# An antibody Fv against a DUF1801 protein

The antibody covers a mixed surface on a DUF1801 domain-containing protein from a Chloroflexota bacterium. Strands supply nonpolar side chains, while acidic and basic groups lie nearby, some on helices, loops and the C-terminal tail.

Target sequence: MDAEVDRLLIRHTPIVREIAARVRRLILEAMPGAVEQVDPPDGLIAYGTGPRLGEQVLAIAPHANHVNLQFADGVDLADPAGLLEGTGKRVRHVKSRTLEDAERPALGELIAQAVARRRTPGKGTAGNPSRRT

Starting design: VH: QVQLLQGGAGLLKPSETLSLTCAVYGGSFGFYIWSWIRQPPGKGLEWIGEIDDDEDGNYNPSLESRISISVDTSKNQVFLRVRFVTAADTAVYFCSGGHFWLDEANALGIWGQGTMVTVSS VL: DIVMTQSPLSLPVTPGEPASISCRSSQSLLSDEGNNWLVWYLQKPGQAPHLLIYLASNRLSGVPGRFSGSGSGTDFTLKISRVEVEDVGVYYCMQSHGDPFTFGQGTKLEIK

The predicted pose of the binder on its target:
Amino acid sequence: MDAEVDRLLIRHTPIVREIAARVRRLILEAMPGAVEQVDPPDGLIAYGTGPRLGEQVLAIAPHANHVNLQFADGVDLADPAGLLEGTGKRVRHVKSRTLEDAERPALGELIAQAVARRRTPGKGTAGNPSRRT
Amino acid sequence: QVQLLQGGAGLLKPSETLSLTCAVYGGSFGFYIWSWIRQPPGKGLEWIGEIDDDEDGNYNPSLESRISISVDTSKNQVFLRVRFVTAADTAVYFCSGGHFWLDEANALGIWGQGTMVTVSS
Amino acid sequence: DIVMTQSPLSLPVTPGEPASISCRSSQSLLSDEGNNWLVWYLQKPGQAPHLLIYLASNRLSGVPGRFSGSGSGTDFTLKISRVEVEDVGVYYCMQSHGDPFTFGQGTKLEIK
């Protein structure tokens, strides 16, 4: 277990930590080369193909009673189960309040889509998630 | 808590280059979109532009030919340069930031204290 | 550029009375997903602007409940249900729907 991840997660309740750990495992399984960056001041763990903002794919944001999985280009994902929420121009999230929520197959499908979009040939010129147009 | 401290202030002569620095504390610099905004004395606010740690940014077209915004990720600093200043560039200059992952931060949620810049006539 | 027009530009108010500030955009700020990309700021004398309302109607945590935002598309309103002395300053709307971001002219709220 990464010590920085543990330090962030210990701030939260046991159930929130368990949900976050499950979501983290799903991400790392779907994205084996992920660059993991902990942001202690803002309370999140980011996952990208590299460290820069344009390389970000996903982020785990634990809260008091749930865990949000943030999607950098959430507006571009097919979401037939209607899991995506959010108010950003591009960023969307999926809320998990229970461990069962984190185990929903539709969440795994969204993660797979997000990862695949970042590995598609020629994708390096795709929209920069820092743009709000 | 993320804090923005602005450096520099000054009196410039026409045609000089304005250079301002915004130092960032208490956050992950690379997760923010940084902006510059200015306010002439007694007047309203003008968005100058924005930038991220990839140096991908948007500039206000009205200023684009004379401005550059840059970052130094090793020092957690954001810079503004305005070339060929005139008295019309006299203003308080603000840096501001929004966290990419957090929607309300994208509404220019954190602001520096402002730097007064005066261009002599 | 999306032009933002505020009215009134000057708003003298007696403490305890309501205040209302209008902001109109030259283009719709409503996204395909139903979000209005309209923000309200207050700039108190000698300070940087600070965020009050985002997405037209969402009050930032810590902002007093007497502030409320409403509207959609091109017409937006900021209301103060009961003005307090600390509410003096200049109120700006800003759109973040399109580049460049643009501000209204400001509405100066003063105690009469």

All structures and outcomes here are computed predictions rather than measurements. Numbering is sequential along each chain, and each step is compared with the working design, the best so far.

## 1. Heavy-chain His99Asn + Asp103Glu

In CDR-H3, His99 hydrogen-bonds to target Asp39 and rests against Asp42, while Asp103 grazes target Thr87 and Gly88. The pair produces tighter predicted binding and enters the working design. Asn99 hydrogen-bonds to both aspartates, and the longer Glu103 bonds to Thr87. Either could explain the gain.

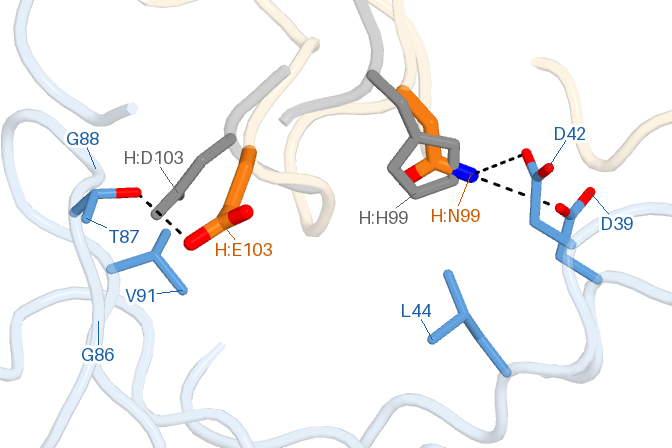
Heavy-chain His99Asn + Asp103Glu near target Asp39, Asp42 and Thr87, with old side chains gray, new ones orange and target residues blue. Here and below, any dashes link polar atoms that lie close in one sampled model; the text counts only contacts that most of the models share.

## 2. Heavy-chain Asp56Asn + Leu102Asp

Asp56 in CDR-H2 brushes target Asn128, and Leu102 in CDR-H3 lies against target Asp42. The substitutions weaken the modelled association and are dropped. Asn56 remains marginal, but Asp102 puts a negative charge beside Asp42, making repulsion the likelier cause.

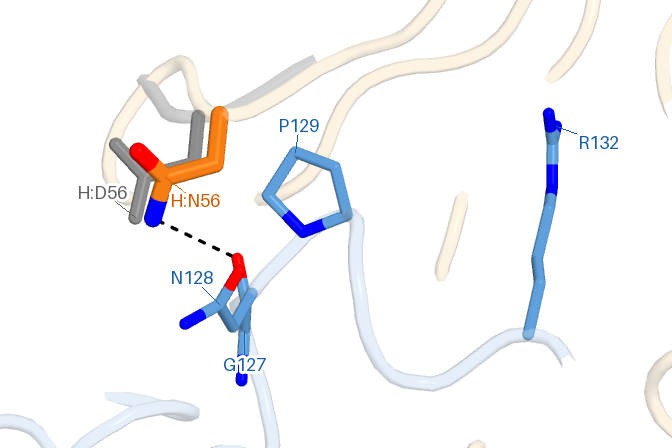
Heavy-chain Asp56Asn near target Gly127 and Asn128.

## 3. Heavy-chain Ser28Lys + Asn99Tyr

Ser28 in CDR-H1 hydrogen-bonds to target Asp39 and the Val38 backbone, and Asn99 bridges target Asp39 and Asp42. Predicted binding is diminished, so neither substitution stays. Lys28 touches Asp39 without a salt bridge, and Tyr99 bonds only to Asp39. Bulkier residues may fit this polar network poorly.

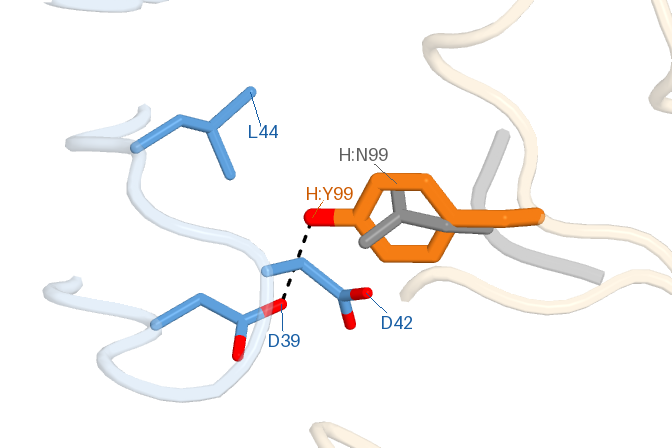
Heavy-chain Asn99Tyr beside target Asp39, Asp42 and Leu44.

## 4. Heavy-chain Tyr32Arg + Phe100Tyr

Tyr32 hydrogen-bonds to target Asp39 and Asp42, while Phe100 sits against target Leu53, Ala72, Val91 and Thr133. The computed interaction is essentially unaffected, and the working design stands. Arg32 forms salt bridges with both aspartates, and Tyr100 adds a bond to the Ala72 backbone. The cost of removing water from these groups may offset their new bonds.

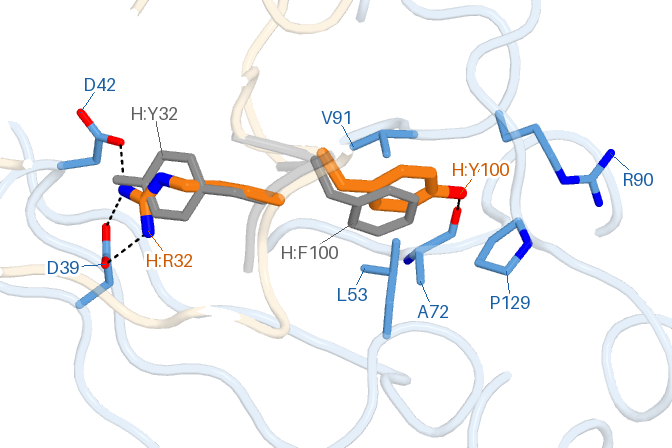
Heavy-chain Tyr32Arg + Phe100Tyr with target Asp39, Asp42, Leu53, Ala72 and Val91.

## 5. Light-chain Asp99Glu

Asp99 in CDR-L3 only skims target Ser130. Lengthening it gives about equivalent predicted binding, and aspartate is retained. Glu99 finds no stable partner, suggesting that this peripheral position contributes little.

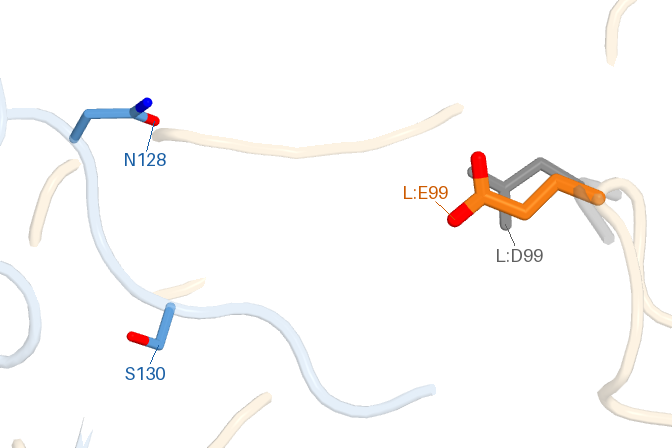
Light-chain Asp99Glu near target Asn128 and Ser130.

## 6. Heavy-chain Phe31Ala

Phe31 in CDR-H1 covers target Gln37, Asp39, Leu44 and Ala46. Alanine weakens the predicted association and is discarded. Its methyl group scarcely reaches the target, and heavy-chain Ser28 and Tyr32 also lose hydrogen bonds. The ring probably both buries surface and steadies its loop.

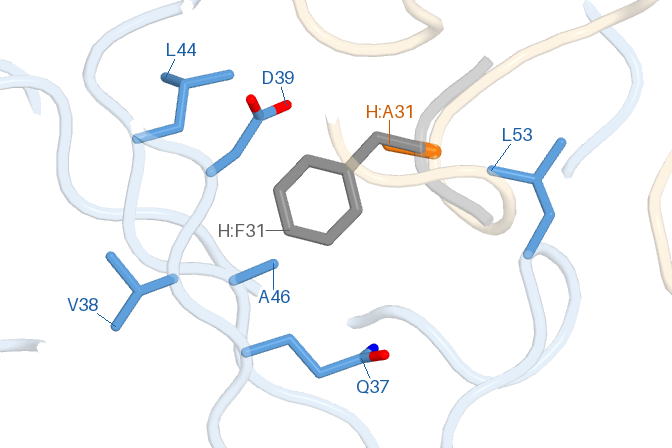
Heavy-chain Phe31Ala facing target Gln37, Asp39, Leu44 and Ala46.

## 7. Heavy-chain Asp52Gln + Asn99Thr

Asp52 in CDR-H2 contacts target Leu53, and Asn99 links target Asp39 and Asp42. Modelled binding is greatly diminished, and the pair is rejected. The antibody shifts on the target. Gln52 still meets Leu53, but Thr99 bonds only to Asp42. The broken bridge may contribute, though neither substitution is isolated.

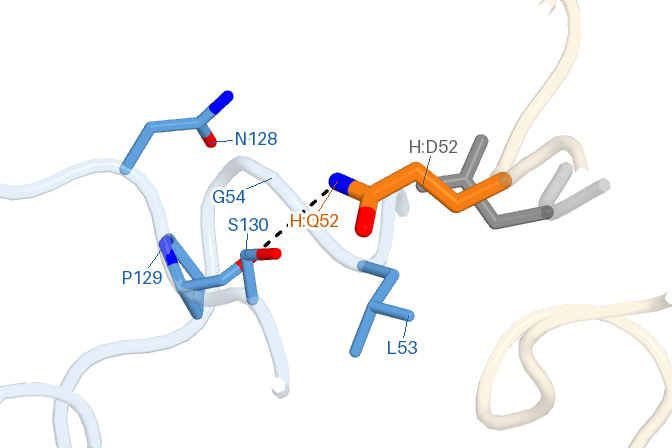
Heavy-chain Asp52Gln near target Leu53, Gly54 and Pro129.

## 8. Heavy-chain Asp56Asn + light-chain Trp37Phe

Heavy-chain Asp56 lightly touches target Asn128, while light-chain Trp37 in CDR-L1 lies over target Gly88 and Lys89. The predicted interaction benefits, and both substitutions are carried forward. Asn56 grazes Gly127 and Phe37 keeps only Lys89, so the contacts do not explain the gain. The result does strengthen the suspicion against Leu102Asp in step 2.

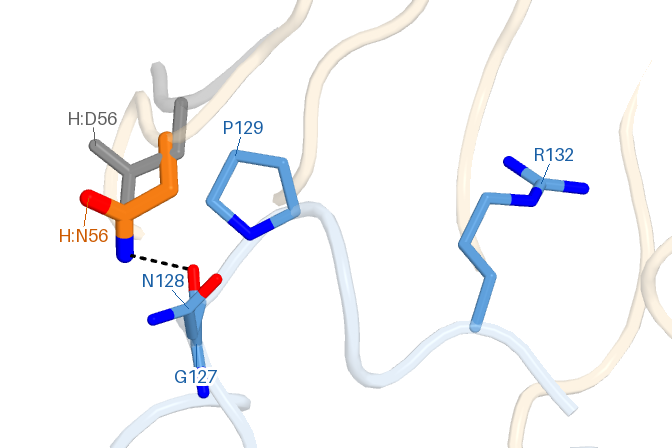
Heavy-chain Asp56Asn beside target Gly127, Asn128 and Pro129.

## 9. Heavy-chain Asn99Leu + Trp101Asn

Asn99 pairs with the two target aspartates. Trp101 fills a pocket lined by target Leu44, Ala46, Gln56, Leu58, Ala59, Gln70 and Ala72. The substitutions produce far looser predicted binding and are abandoned. The complex cannot be modelled reliably, so new contacts are unknown. Plausibly, leucine cannot satisfy the carboxylates and asparagine cannot fill the pocket.

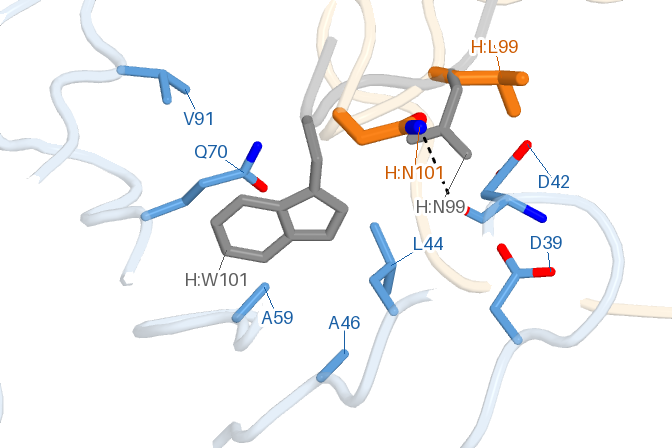
Heavy-chain Asn99Leu + Trp101Asn with target Asp39, Asp42, Leu44, Ala59 and Gln70.

## 10. Heavy-chain Ser28His + light-chain Phe37Met

Heavy-chain Ser28 bonds to target Asp39 and the Val38 backbone, and light-chain Phe37 rests on target Lys89. The pair weakens the computed association and is set aside. His28 trades the Val38 bond for one to Gln37, Met37 hardly reaches Lys89, and heavy-chain Tyr32 loses Asp39. Either substitution could be responsible.

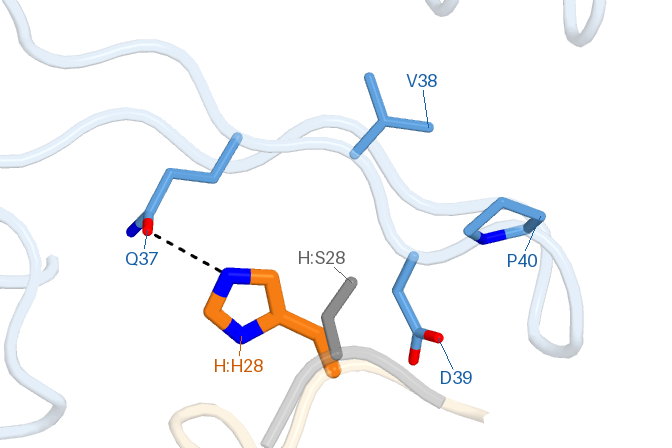
Heavy-chain Ser28His beside target Gln37, Val38 and Asp39.

## 11. Heavy-chain Gly30Ser

Gly30 in CDR-H1 makes only glancing contact with target Leu53. Predicted binding is enhanced by serine, which joins the working design. Ser30 hydrogen-bonds to target Gln37, Gln56 and the Pro51 backbone, and heavy-chain Trp101 gains a bond to Gln56. A small hydroxyl apparently recruits polar partners that glycine leaves unused.

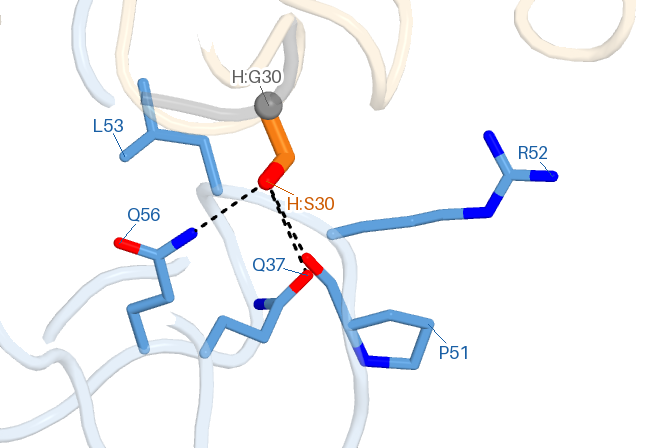
Heavy-chain Gly30Ser among target Gln37, Pro51 and Gln56.

## 12. Heavy-chain Tyr32Gln + Asp52Gly

Tyr32 bonds to target Asp39 and Asp42, while Asp52 lies against target Leu53 and Pro129. The modelled interaction suffers, and both original residues remain. Gln32 and Gly52 make only faint contact, and heavy-chain Ser28 loses its hydrogen bonds. The smaller residues probably fall short of their partners.

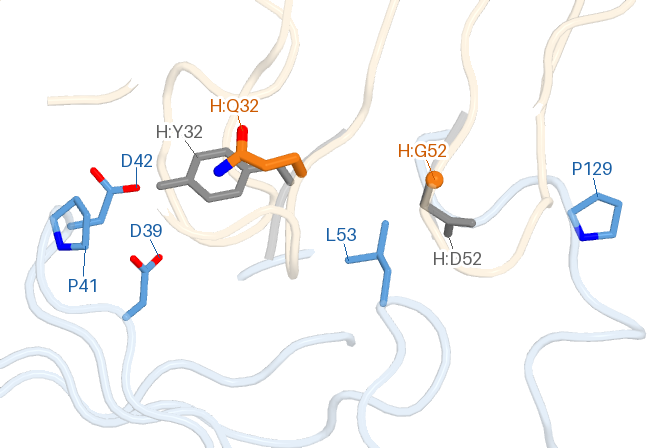
Heavy-chain Tyr32Gln + Asp52Gly with target Asp39, Asp42, Leu53 and Pro129.

## 13. Heavy-chain Trp101Phe + light-chain Phe37His

Heavy-chain Trp101 occupies its pocket and hydrogen-bonds to target Gln56, while light-chain Phe37 contacts target Lys89. The substitutions produce much looser predicted binding and are dropped. His37 still meets Lys89. Phe101 keeps most pocket contacts but loses Phe71 and the Gln56 bond, and heavy-chain Ser30 loses its bonds to both glutamines. The indole's size and NH group probably matter, although His37 may share the blame.

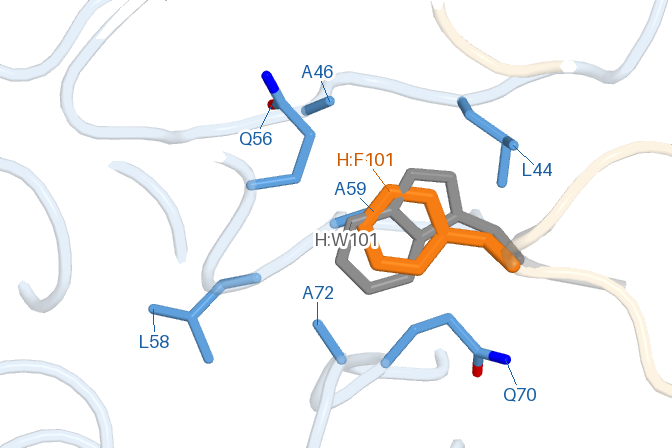
Heavy-chain Trp101Phe among target Leu44, Gln56, Leu58 and Gln70.

## 14. Heavy-chain Ser35Gly + Asn58Thr

Ser35 has no consistent target contact, and Asn58 brushes target Ser130 and Thr133. The pair does not appreciably alter the predicted association and is not adopted. Neither new residue engages the target, so little seems to depend on these side chains.

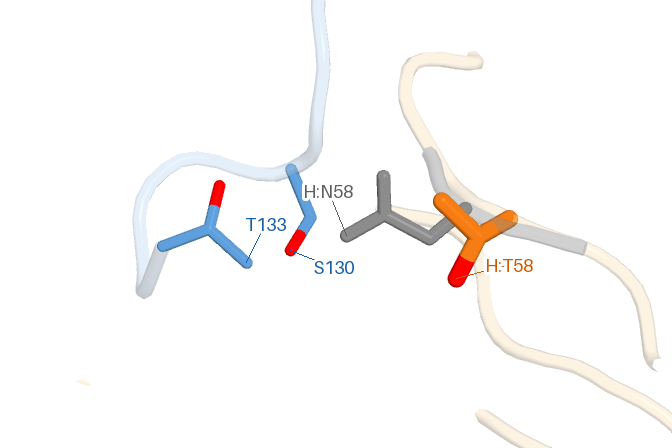
Heavy-chain Asn58Thr near target Ser130 and Thr133.

## The resulting design

The best design comes from step 11 and carries heavy-chain Gly30Ser + Asp56Asn + His99Asn + Asp103Glu with light-chain Trp37Phe. Its interface is confidently modelled, and its predicted binding far exceeds that of the starting design.

Final design: VH: QVQLLQGGAGLLKPSETLSLTCAVYGGSFSFYIWSWIRQPPGKGLEWIGEIDDDENGNYNPSLESRISISVDTSKNQVFLRVRFVTAADTAVYFCSGGNFWLEEANALGIWGQGTMVTVSS VL: DIVMTQSPLSLPVTPGEPASISCRSSQSLLSDEGNNFLVWYLQKPGQAPHLLIYLASNRLSGVPGRFSGSGSGTDFTLKISRVEVEDVGVYYCMQSHGDPFTFGQGTKLEIK

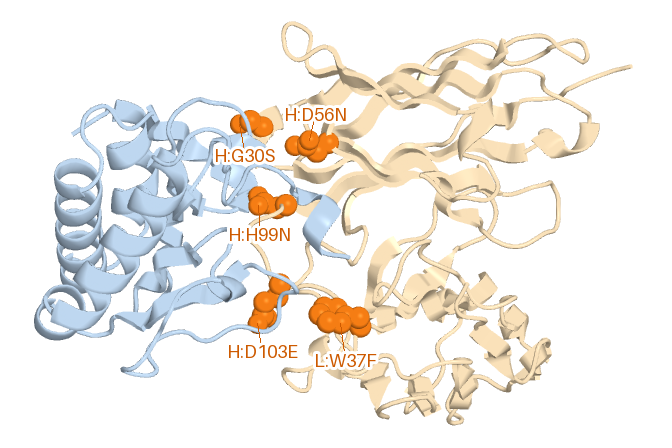
The whole final complex, with the target pale blue, the antibody pale orange and side chains that differ from the start as orange spheres.

## What this target wants

The predictions favor two aromatic anchors on the heavy chain: Trp101 in the pocket around target Leu58 and Gln70, and Phe31 over target Leu44 and Ala46. Around them, small polar residues do well, with Ser28 at the target Val38 backbone and Ser30 between target Gln37 and Gln56.

Target Asp39 and Asp42 appear best served by donors that reach both, such as heavy-chain Asn99 and Tyr32. Arginine at 32 brings no evident advantage in the one pairing tried. Light-chain Phe37 suits target Lys89.

The predictions disfavor shrinking either anchor, enlarging heavy-chain Ser28, breaking the two-aspartate bridge or placing a carboxylate beside target Asp42. Most of these preferences rest on paired substitutions, so the clearest evidence concerns heavy-chain Ser30 and Phe31, each tested alone.